# Binding a mixed polar and nonpolar surface on a mitomycin resistance protein

This site on a bacterial mitomycin resistance protein places acidic side chains beside leucines and tyrosines, across both helices and loops. A binder must cover the nonpolar surface without stripping water from charged groups and leaving them unpaired. All structures and changes in binding described here are predicted by computation, and none has been measured.

Target sequence: MNPAKVDRKHLLHLTDLPNVGPACEKDLQRIGIRVAAQLRGRDAYDMYAQLCLRTGVLHDPCVIDVFLSITRFMQGEAPRPWWAFSAERKATLASEAPLSLG

Starting design, an 83-residue helical minibinder: GDAELRRELRPEVRFAIREFFRLDRKYREEGPEGFTEADRRRTAQAMTNIRIALELLAIPHGSEHRAAIVAAVREMRRKRARQ

The two are predicted to dock like this:
């Protein structure tokens, strides 16, 4: 749904979530998410990795940004368009160097 | 606790995602000719590391299991350092 039209009090379908269309709804169902409440406590990067494993396909990086947008929304943040998360995703993935794990 | 173990495992998942993106970009830019046997091995290892990390994240954890999880993570890091 367009983030500007999202109503936190009316989350009946996954497509009521910000940035979630029919294709994204199918992807969420593939990783065991059927209702919005199941996003609580989930990590967007774990969800992305799980999706890639279950589909056998390396998905577009913007899928991470959509997953960030919906997990943050379910944590209480205002709904935002997925591209608002791209800079954060790039910074997060760049900071995960193998030698920094100590 | 469970939150602490998630903090230990999340970097492994995120590192593997970064490696997938790096290897995918190399493949697109250099084509199949530029994609070496070492690159294929790194891709397979990244898939294995993600699978292991996600499986460990799905297991209910007590203090007793923490040592085994840390050992598994250290083994993944050791194998990665040898490549």
């Amino acid at each position: 749904m367009n983030p500007a039209k999202v109503d936190r009090k009316h989350l009946l379908h996954l497509t009521d979530l910000p940035n979630v269309g029919p294709a994204c709804e199918k992807d969420l169902q593939r990783i065991g998410i059927r209702v919005a409440a199941q996003l609580r406590g989930r990590d967007a990067y774990d969800m992305y990795a799980q999706l890639c494993l279950r589909t056998g396909v390396l998905h577009d990086p913007c899928v991470i940004d959509v997953f960030l947008s919906i997990t943050r929304f379910m944590q209480g943040e205002a709904p935002r368009p997925w591209w608002a998360f791209s800079a954060e995703r790039k910074a997060t993935l760049a900071s995960e160097a193998p030698l920094s794990l100590g | 606790g469970d939150a602490e173990l998630r903090r230990e495992l999340r970097p492994e998942v995120r590192f593997a995602i970064r490696e997938f993106f790096r290897l995918d970009r190399k493949y697109r830019e250099e084509g199949p000719e530029g994609f070496t046997e070492a690159d294929r091995r790194r891709t397979a290892q990244a898939m294995t590391n993600i699978r292991i990390a996600l499986e460990l994240l799905a297991i209910p954890h007590g203090s007793e299991h923490r040592a085994a999880i840390v050992a598994a993570v250290r083994e993944m890091r050791r194998k990665r350092a040898r490549q």

Each candidate carries one or more binder mutations and is compared with the baseline, the best design up to that point.

## The acidic patch and the neighboring target helix

Arg14Lys, in binder helix 1, is predicted to impair binding. In the baseline, Arg14 forms a salt bridge with target Asp43 and lies against target Tyr45. The candidate has no reliable bound structure, so the cause must be inferred. Lysine keeps the charge, but it is shorter and lacks the flat guanidinium group, which may suit an acid beside an aromatic ring.

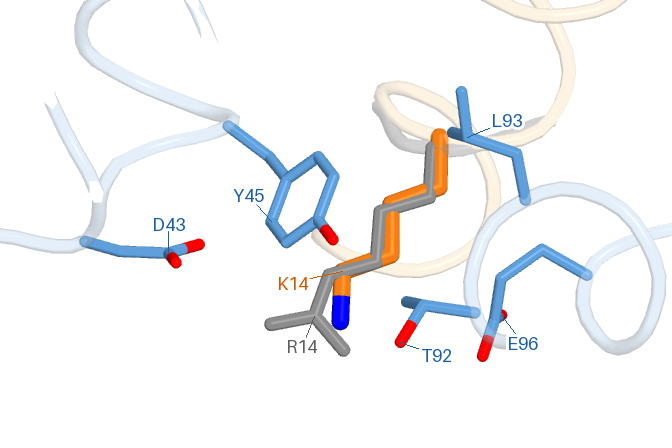
Arg14Lys near target Asp43, Tyr45 and Glu96, with the old side chain gray, the new one orange and target residues blue. These views use one predicted model apiece and draw its polar contacts as dashes; the text counts only contacts that most of the models share.

With Ile50Trp/Leu54Trp, in helix 2, the modelled interface deteriorates. Binder Ile50 normally rests on target Ala49 and Leu53, and binder Leu54 on target Asp46, Ala49 and Gln50. Indole rings may be too bulky where these helices meet, but their placement is uncertain and neither mutation can be blamed separately.

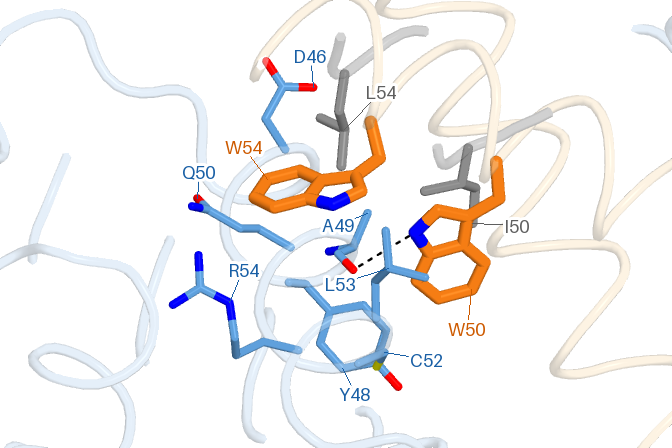
Ile50Trp/Leu54Trp opposite target Asp46, Ala49, Gln50 and Leu53.

Predicted binding is weaker for Arg10Lys/Asp24Gly, and the starting design remains the baseline. Binder Arg10 pairs with target Asp43, while binder Asp24 touches target Leu58. The new contacts cannot be assigned with confidence. Lysine might pair less well, or glycine might cost both packing and helix stability.

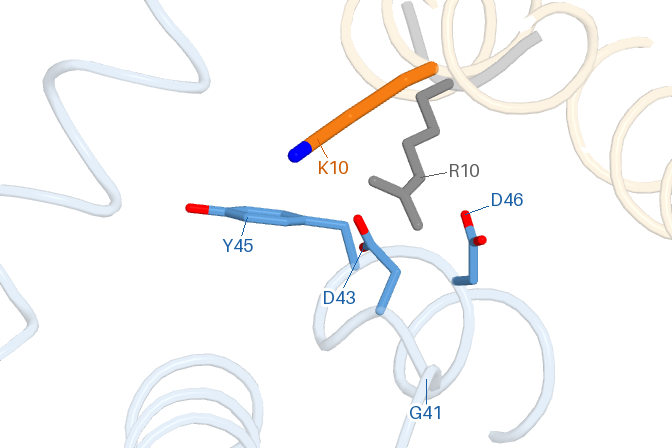
Arg10Lys, overlaid on the baseline pose, near target Asp43, Tyr45 and Asp46.

Arg10His/Phe15Ile is computed to be favorable and becomes the baseline. Binder His10 still touches target Asp43, but exchanges the salt bridge for a hydrogen bond to target Asp46. Binder Ile15 meets target Glu96, whereas phenylalanine has no consistent partner. That glutamate also gains a salt bridge from binder Arg14 and packing from binder Arg18. Closer engagement of the Glu96 loop could explain the gain, although this candidate does not separate the mutations.

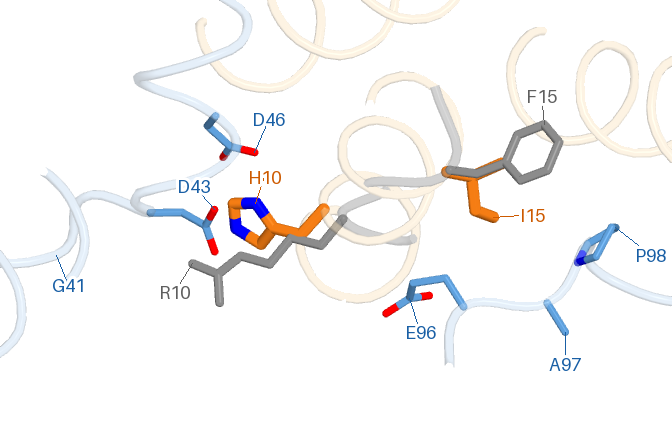
Arg10His/Phe15Ile with target Asp43, Asp46, Glu96 and Pro98.

Met47Ala, in helix 2, is predicted to impair binding severely, so methionine stays. Its long side chain reaches target Leu53, which alanine's methyl group probably cannot cover. Lost nonpolar packing is a reasonable inference, though there is no dependable structure of the candidate to confirm it.

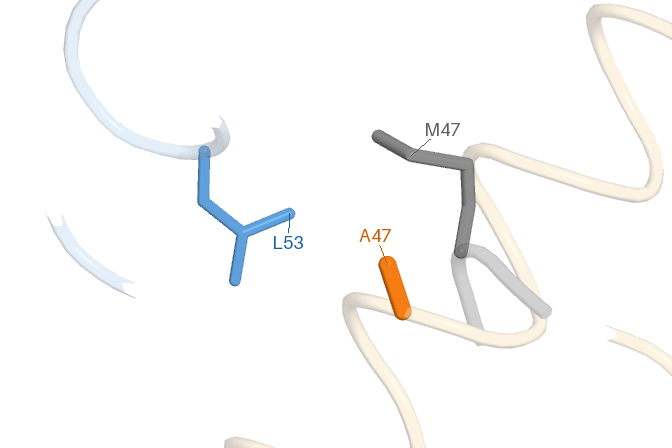
Met47Ala, overlaid on the baseline pose, beside target Leu53.

## Along binder helix 1

The modelled interface improves greatly with Pro11Ser, which is carried forward. Proline only grazes target Glu96, while serine forms a hydrogen bond to it. A small hydroxyl-bearing side chain is a natural partner for a carboxylate. Proline also lacks the backbone NH used in helical hydrogen bonding, so its removal may help the helix settle against the target.

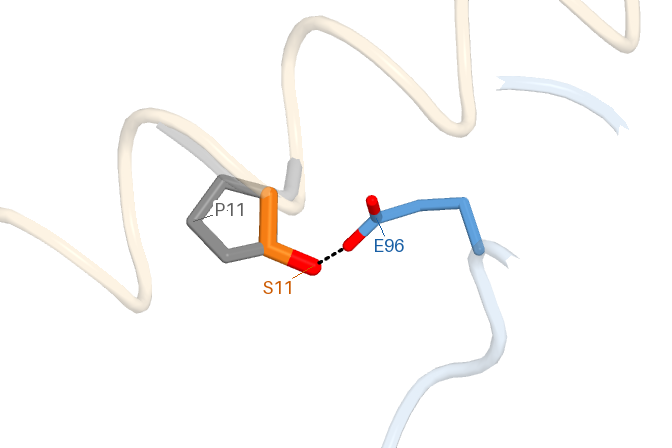
Pro11Ser beside target Glu96.

Ile17Met is computed to be strongly unfavorable and is dropped. Isoleucine sits among target Tyr45, Tyr48 and Leu93, whereas methionine keeps the tyrosines but trades Leu93 for Ala49. Elsewhere, binder Ile15 gains contact with target Ala97 and binder Arg18 hydrogen-bonds to the backbone of target Ala94, without making up the loss. The compact, branched isoleucine may fill this space better than a flexible chain of similar size.

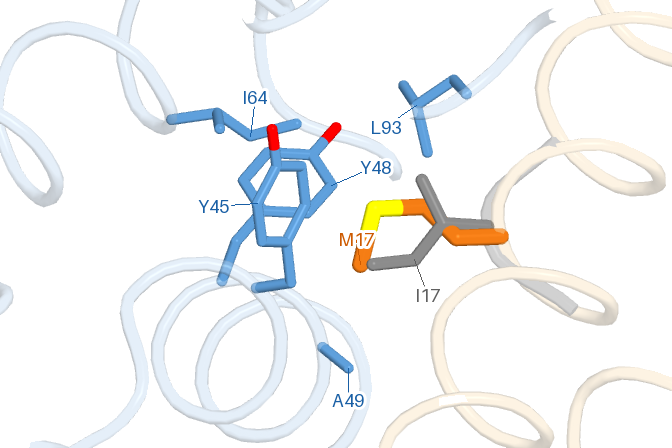
Ile17Met among target Tyr45, Tyr48, Ala49, Ile64 and Leu93.

Phe20Leu gives stronger predicted binding and joins the baseline. Both side chains lie against target Leu58, so the contacts alone do not explain the difference. The smaller aliphatic group may simply fit more comfortably than a rigid ring.

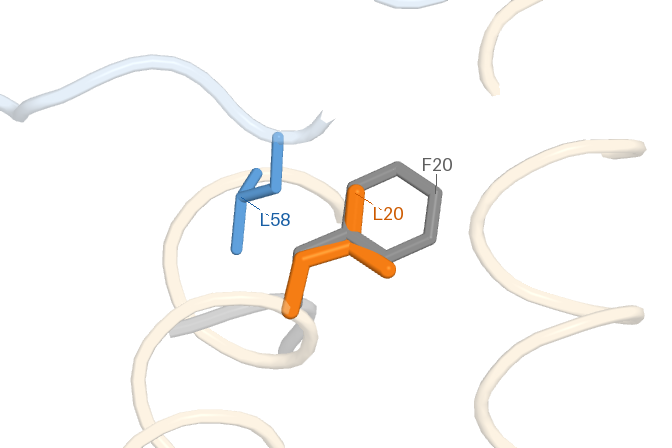
Phe20Leu next to target Leu58.

His10Arg leaves predicted binding essentially unchanged, and histidine is retained. Its hydrogen bond to target Asp46 gives way to a salt bridge with the same residue, along with packing against target Asp43. Either kind of polar partner appears acceptable. This also hints that Phe15Ile matters in the earlier paired gain, although the surrounding sequence now differs.

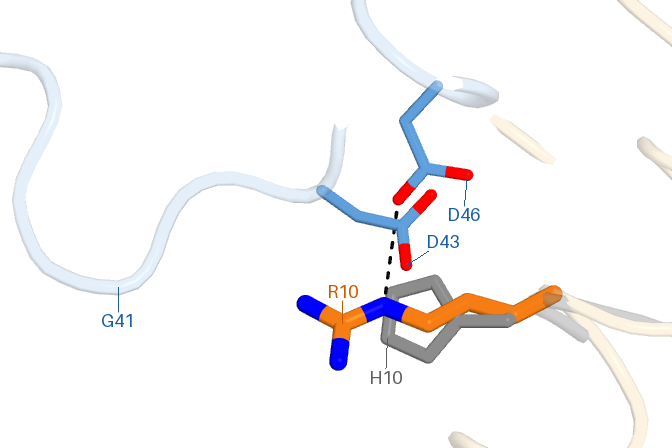
His10Arg near target Gly41, Asp43 and Asp46.

With Val13Phe/Arg14Leu, the modelled interface deteriorates sharply, and the pair is set aside. Binder Val13 lies just within reach of target Tyr45, Asp46 and Ala49. Binder Arg14 now lies against target Tyr45 and Glu96, forming a salt bridge with the latter. Leucine cannot supply that charge, and phenylalanine may crowd the target helix. No trustworthy bound arrangement emerges, and either mutation or both could be responsible.

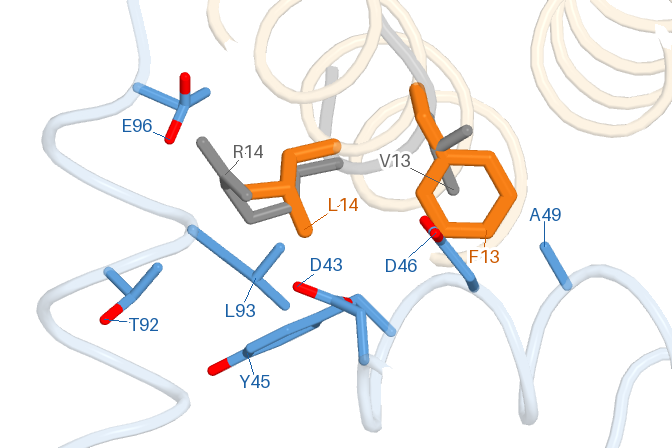
Val13Phe/Arg14Leu, overlaid on the baseline pose, with target Asp43, Tyr45, Asp46, Ala49 and Glu96.

Ile15Tyr is computed to be neutral, so isoleucine stays. Each residue covers target Glu96, Ala97 and Pro98, although with tyrosine binder Arg18 loses its hydrogen bond to the backbone of target Leu93. This stretch of loop seems to accommodate more than one side-chain shape.

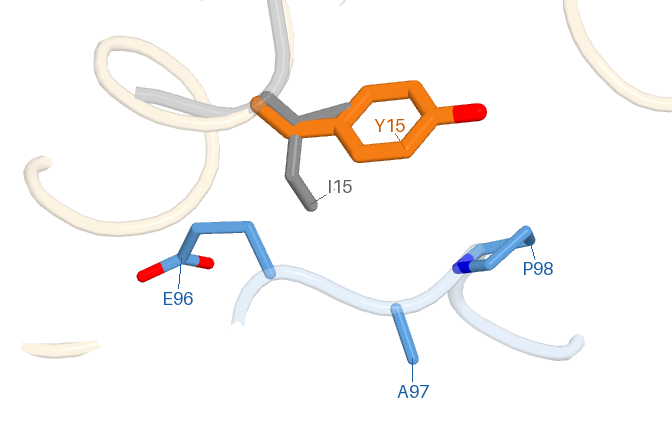
Ile15Tyr alongside target Glu96, Ala97 and Pro98.

## The target's C-terminal tail and the Leu53 patch

Arg77Asn, in helix 3, makes little difference to predicted binding and is not adopted. Arginine rests against target Pro98 and hydrogen-bonds to the backbone of target Leu99, while the shorter asparagine only brushes Pro98. A hydrogen bond can contribute little overall when water would satisfy the same groups, which may be the case here.

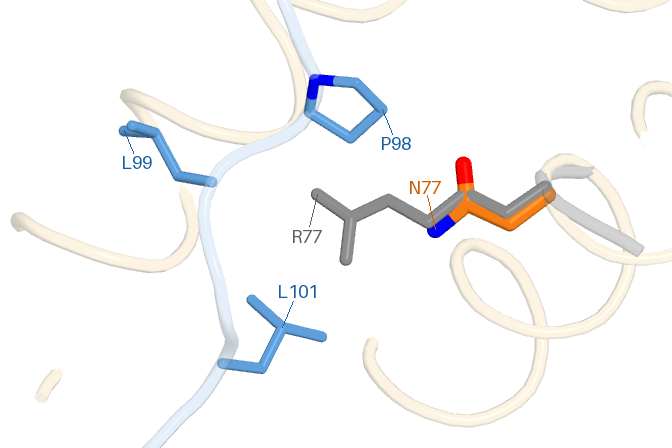
Arg77Asn near target Pro98, Leu99 and Leu101.

The modelled interface is about as good with Met47Tyr/Arg77Tyr as without it, and the baseline stands. Binder Tyr47 keeps the contact with target Leu53 and adds target Cys52. Binder Tyr77 gives up arginine's contacts with the tail and finds no stable replacement. Read beside Met47Ala, this suggests that position 47 needs enough bulk to reach the target, though opposing effects of the paired mutations could be cancelling.

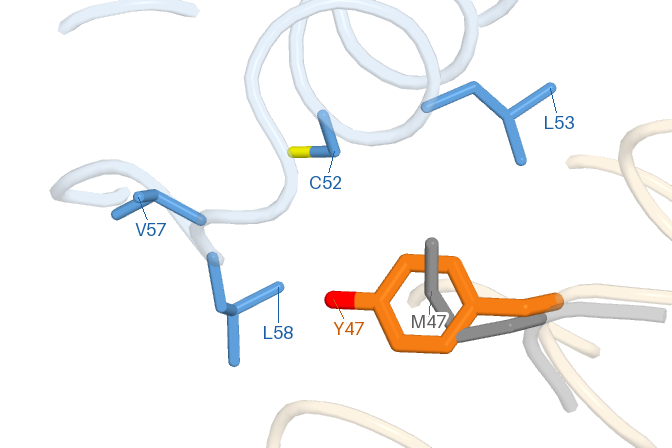
Met47Tyr with target Cys52, Leu53, Val57 and Leu58.

Glu8Ile, in helix 1, is predicted to improve binding and is kept. Both residues touch target Leu99 and Leu101, but isoleucine gives up a hydrogen bond to the Leu99 backbone. New packing appears between binder Ser11 and target Leu99, and from binder Arg74 and Arg77 to target Leu101. Replacing a carboxylate with hydrocarbon plausibly lowers the cost of excluding water around these leucines and lets the tail lie closer to helices 1 and 3.

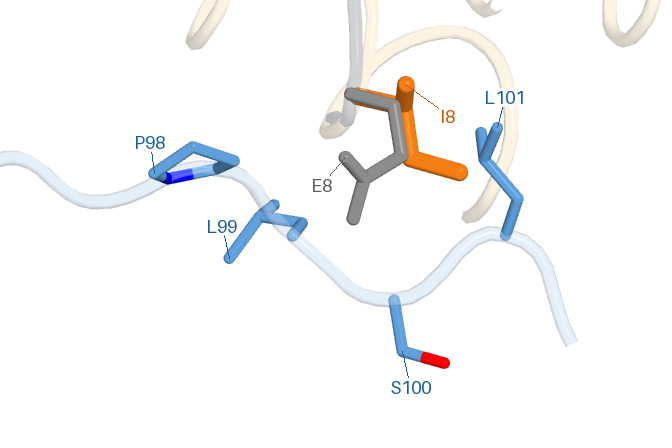
Glu8Ile beside target Pro98, Leu99, Ser100 and Leu101.

Predicted binding holds steady with Arg7Trp, which is not carried forward. At this helix 1 position, both arginine and tryptophan make only glancing contact with target Leu99. A large nonpolar side chain probably offers little unless it is placed to bury target surface.

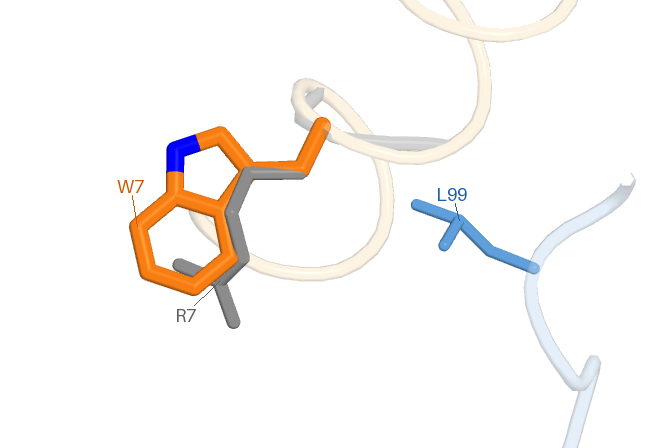
Arg7Trp near target Leu99.

Arg51Leu, in helix 2, is computed to be neither favorable nor unfavorable, and arginine remains. Both side chains contact target Leu53. The hydrocarbon portion of arginine may already provide what leucine offers, with the charge playing little part.

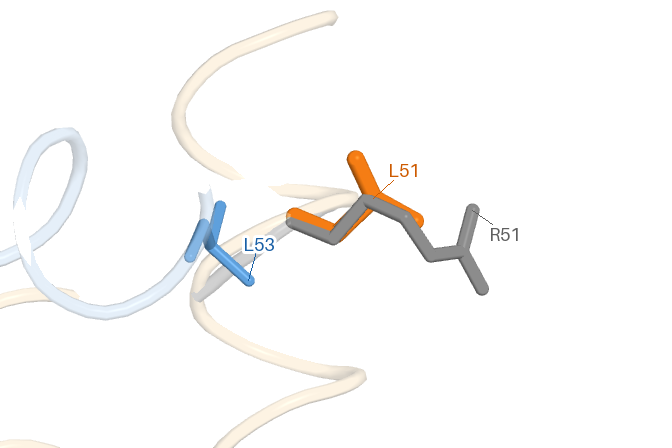
Arg51Leu next to target Leu53.

## The interface as a whole

The best design of the series carries Glu8Ile/Arg10His/Pro11Ser/Phe15Ile/Phe20Leu. Its interface is modelled with confidence, and its predicted binding is much stronger than that of the starting design.

Final sequence: GDAELRRILHSEVRIAIRELFRLDRKYREEGPEGFTEADRRRTAQAMTNIRIALELLAIPHGSEHRAAIVAAVREMRRKRARQ

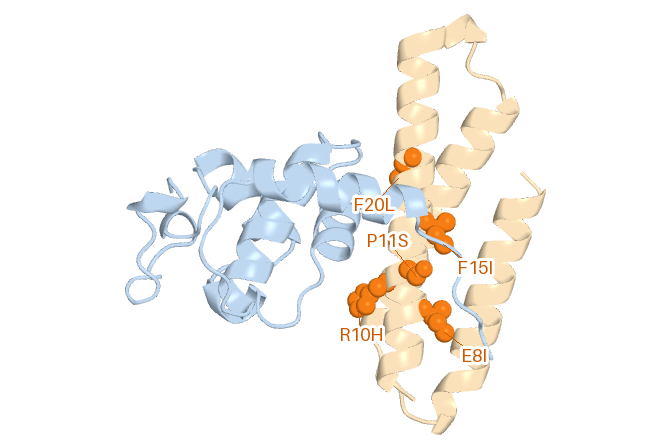
The whole final complex, with the target pale blue, the binder pale orange and side chains that differ from the start shown as orange spheres.

The predictions favor a binder whose helix 1 carries most of the interface and supplies partners for the target's acids. Binder Arg14 pairs with target Asp43 and Glu96, while binder Ser11 hydrogen-bonds to target Glu96 and the Ala97 backbone. Histidine or arginine at binder position 10 serves target Asp46. Binder Arg18 adds hydrogen bonds to the target backbone, though its importance is untested.

For nonpolar packing, the predictions favor branched aliphatic residues on the binder: Ile8 against the leucines of the target's tail, Ile17 among target Tyr45, Tyr48 and Leu93, and Leu20 against target Leu58. Binder position 15 accepts isoleucine or tyrosine. Binder Phe21, also untested, occupies the patch around target Tyr48, Pro61 and Ile64. Helix 2 covers target Ala49 and Leu53 with a sizable residue at position 47, supported by binder Ile50 and Leu54. Binder positions 7, 51 and 77 tolerate the replacements tried.

On the same computed evidence, the binder should avoid proline at position 11, lysine at 14, methionine at 17 and alanine at 47. Ile50Trp/Leu54Trp, Arg10Lys/Asp24Gly and Val13Phe/Arg14Leu are disfavored as pairs. The target appears to reward well-placed polar partners for its acids and closely fitting hydrocarbon on its nonpolar patches more than added bulk.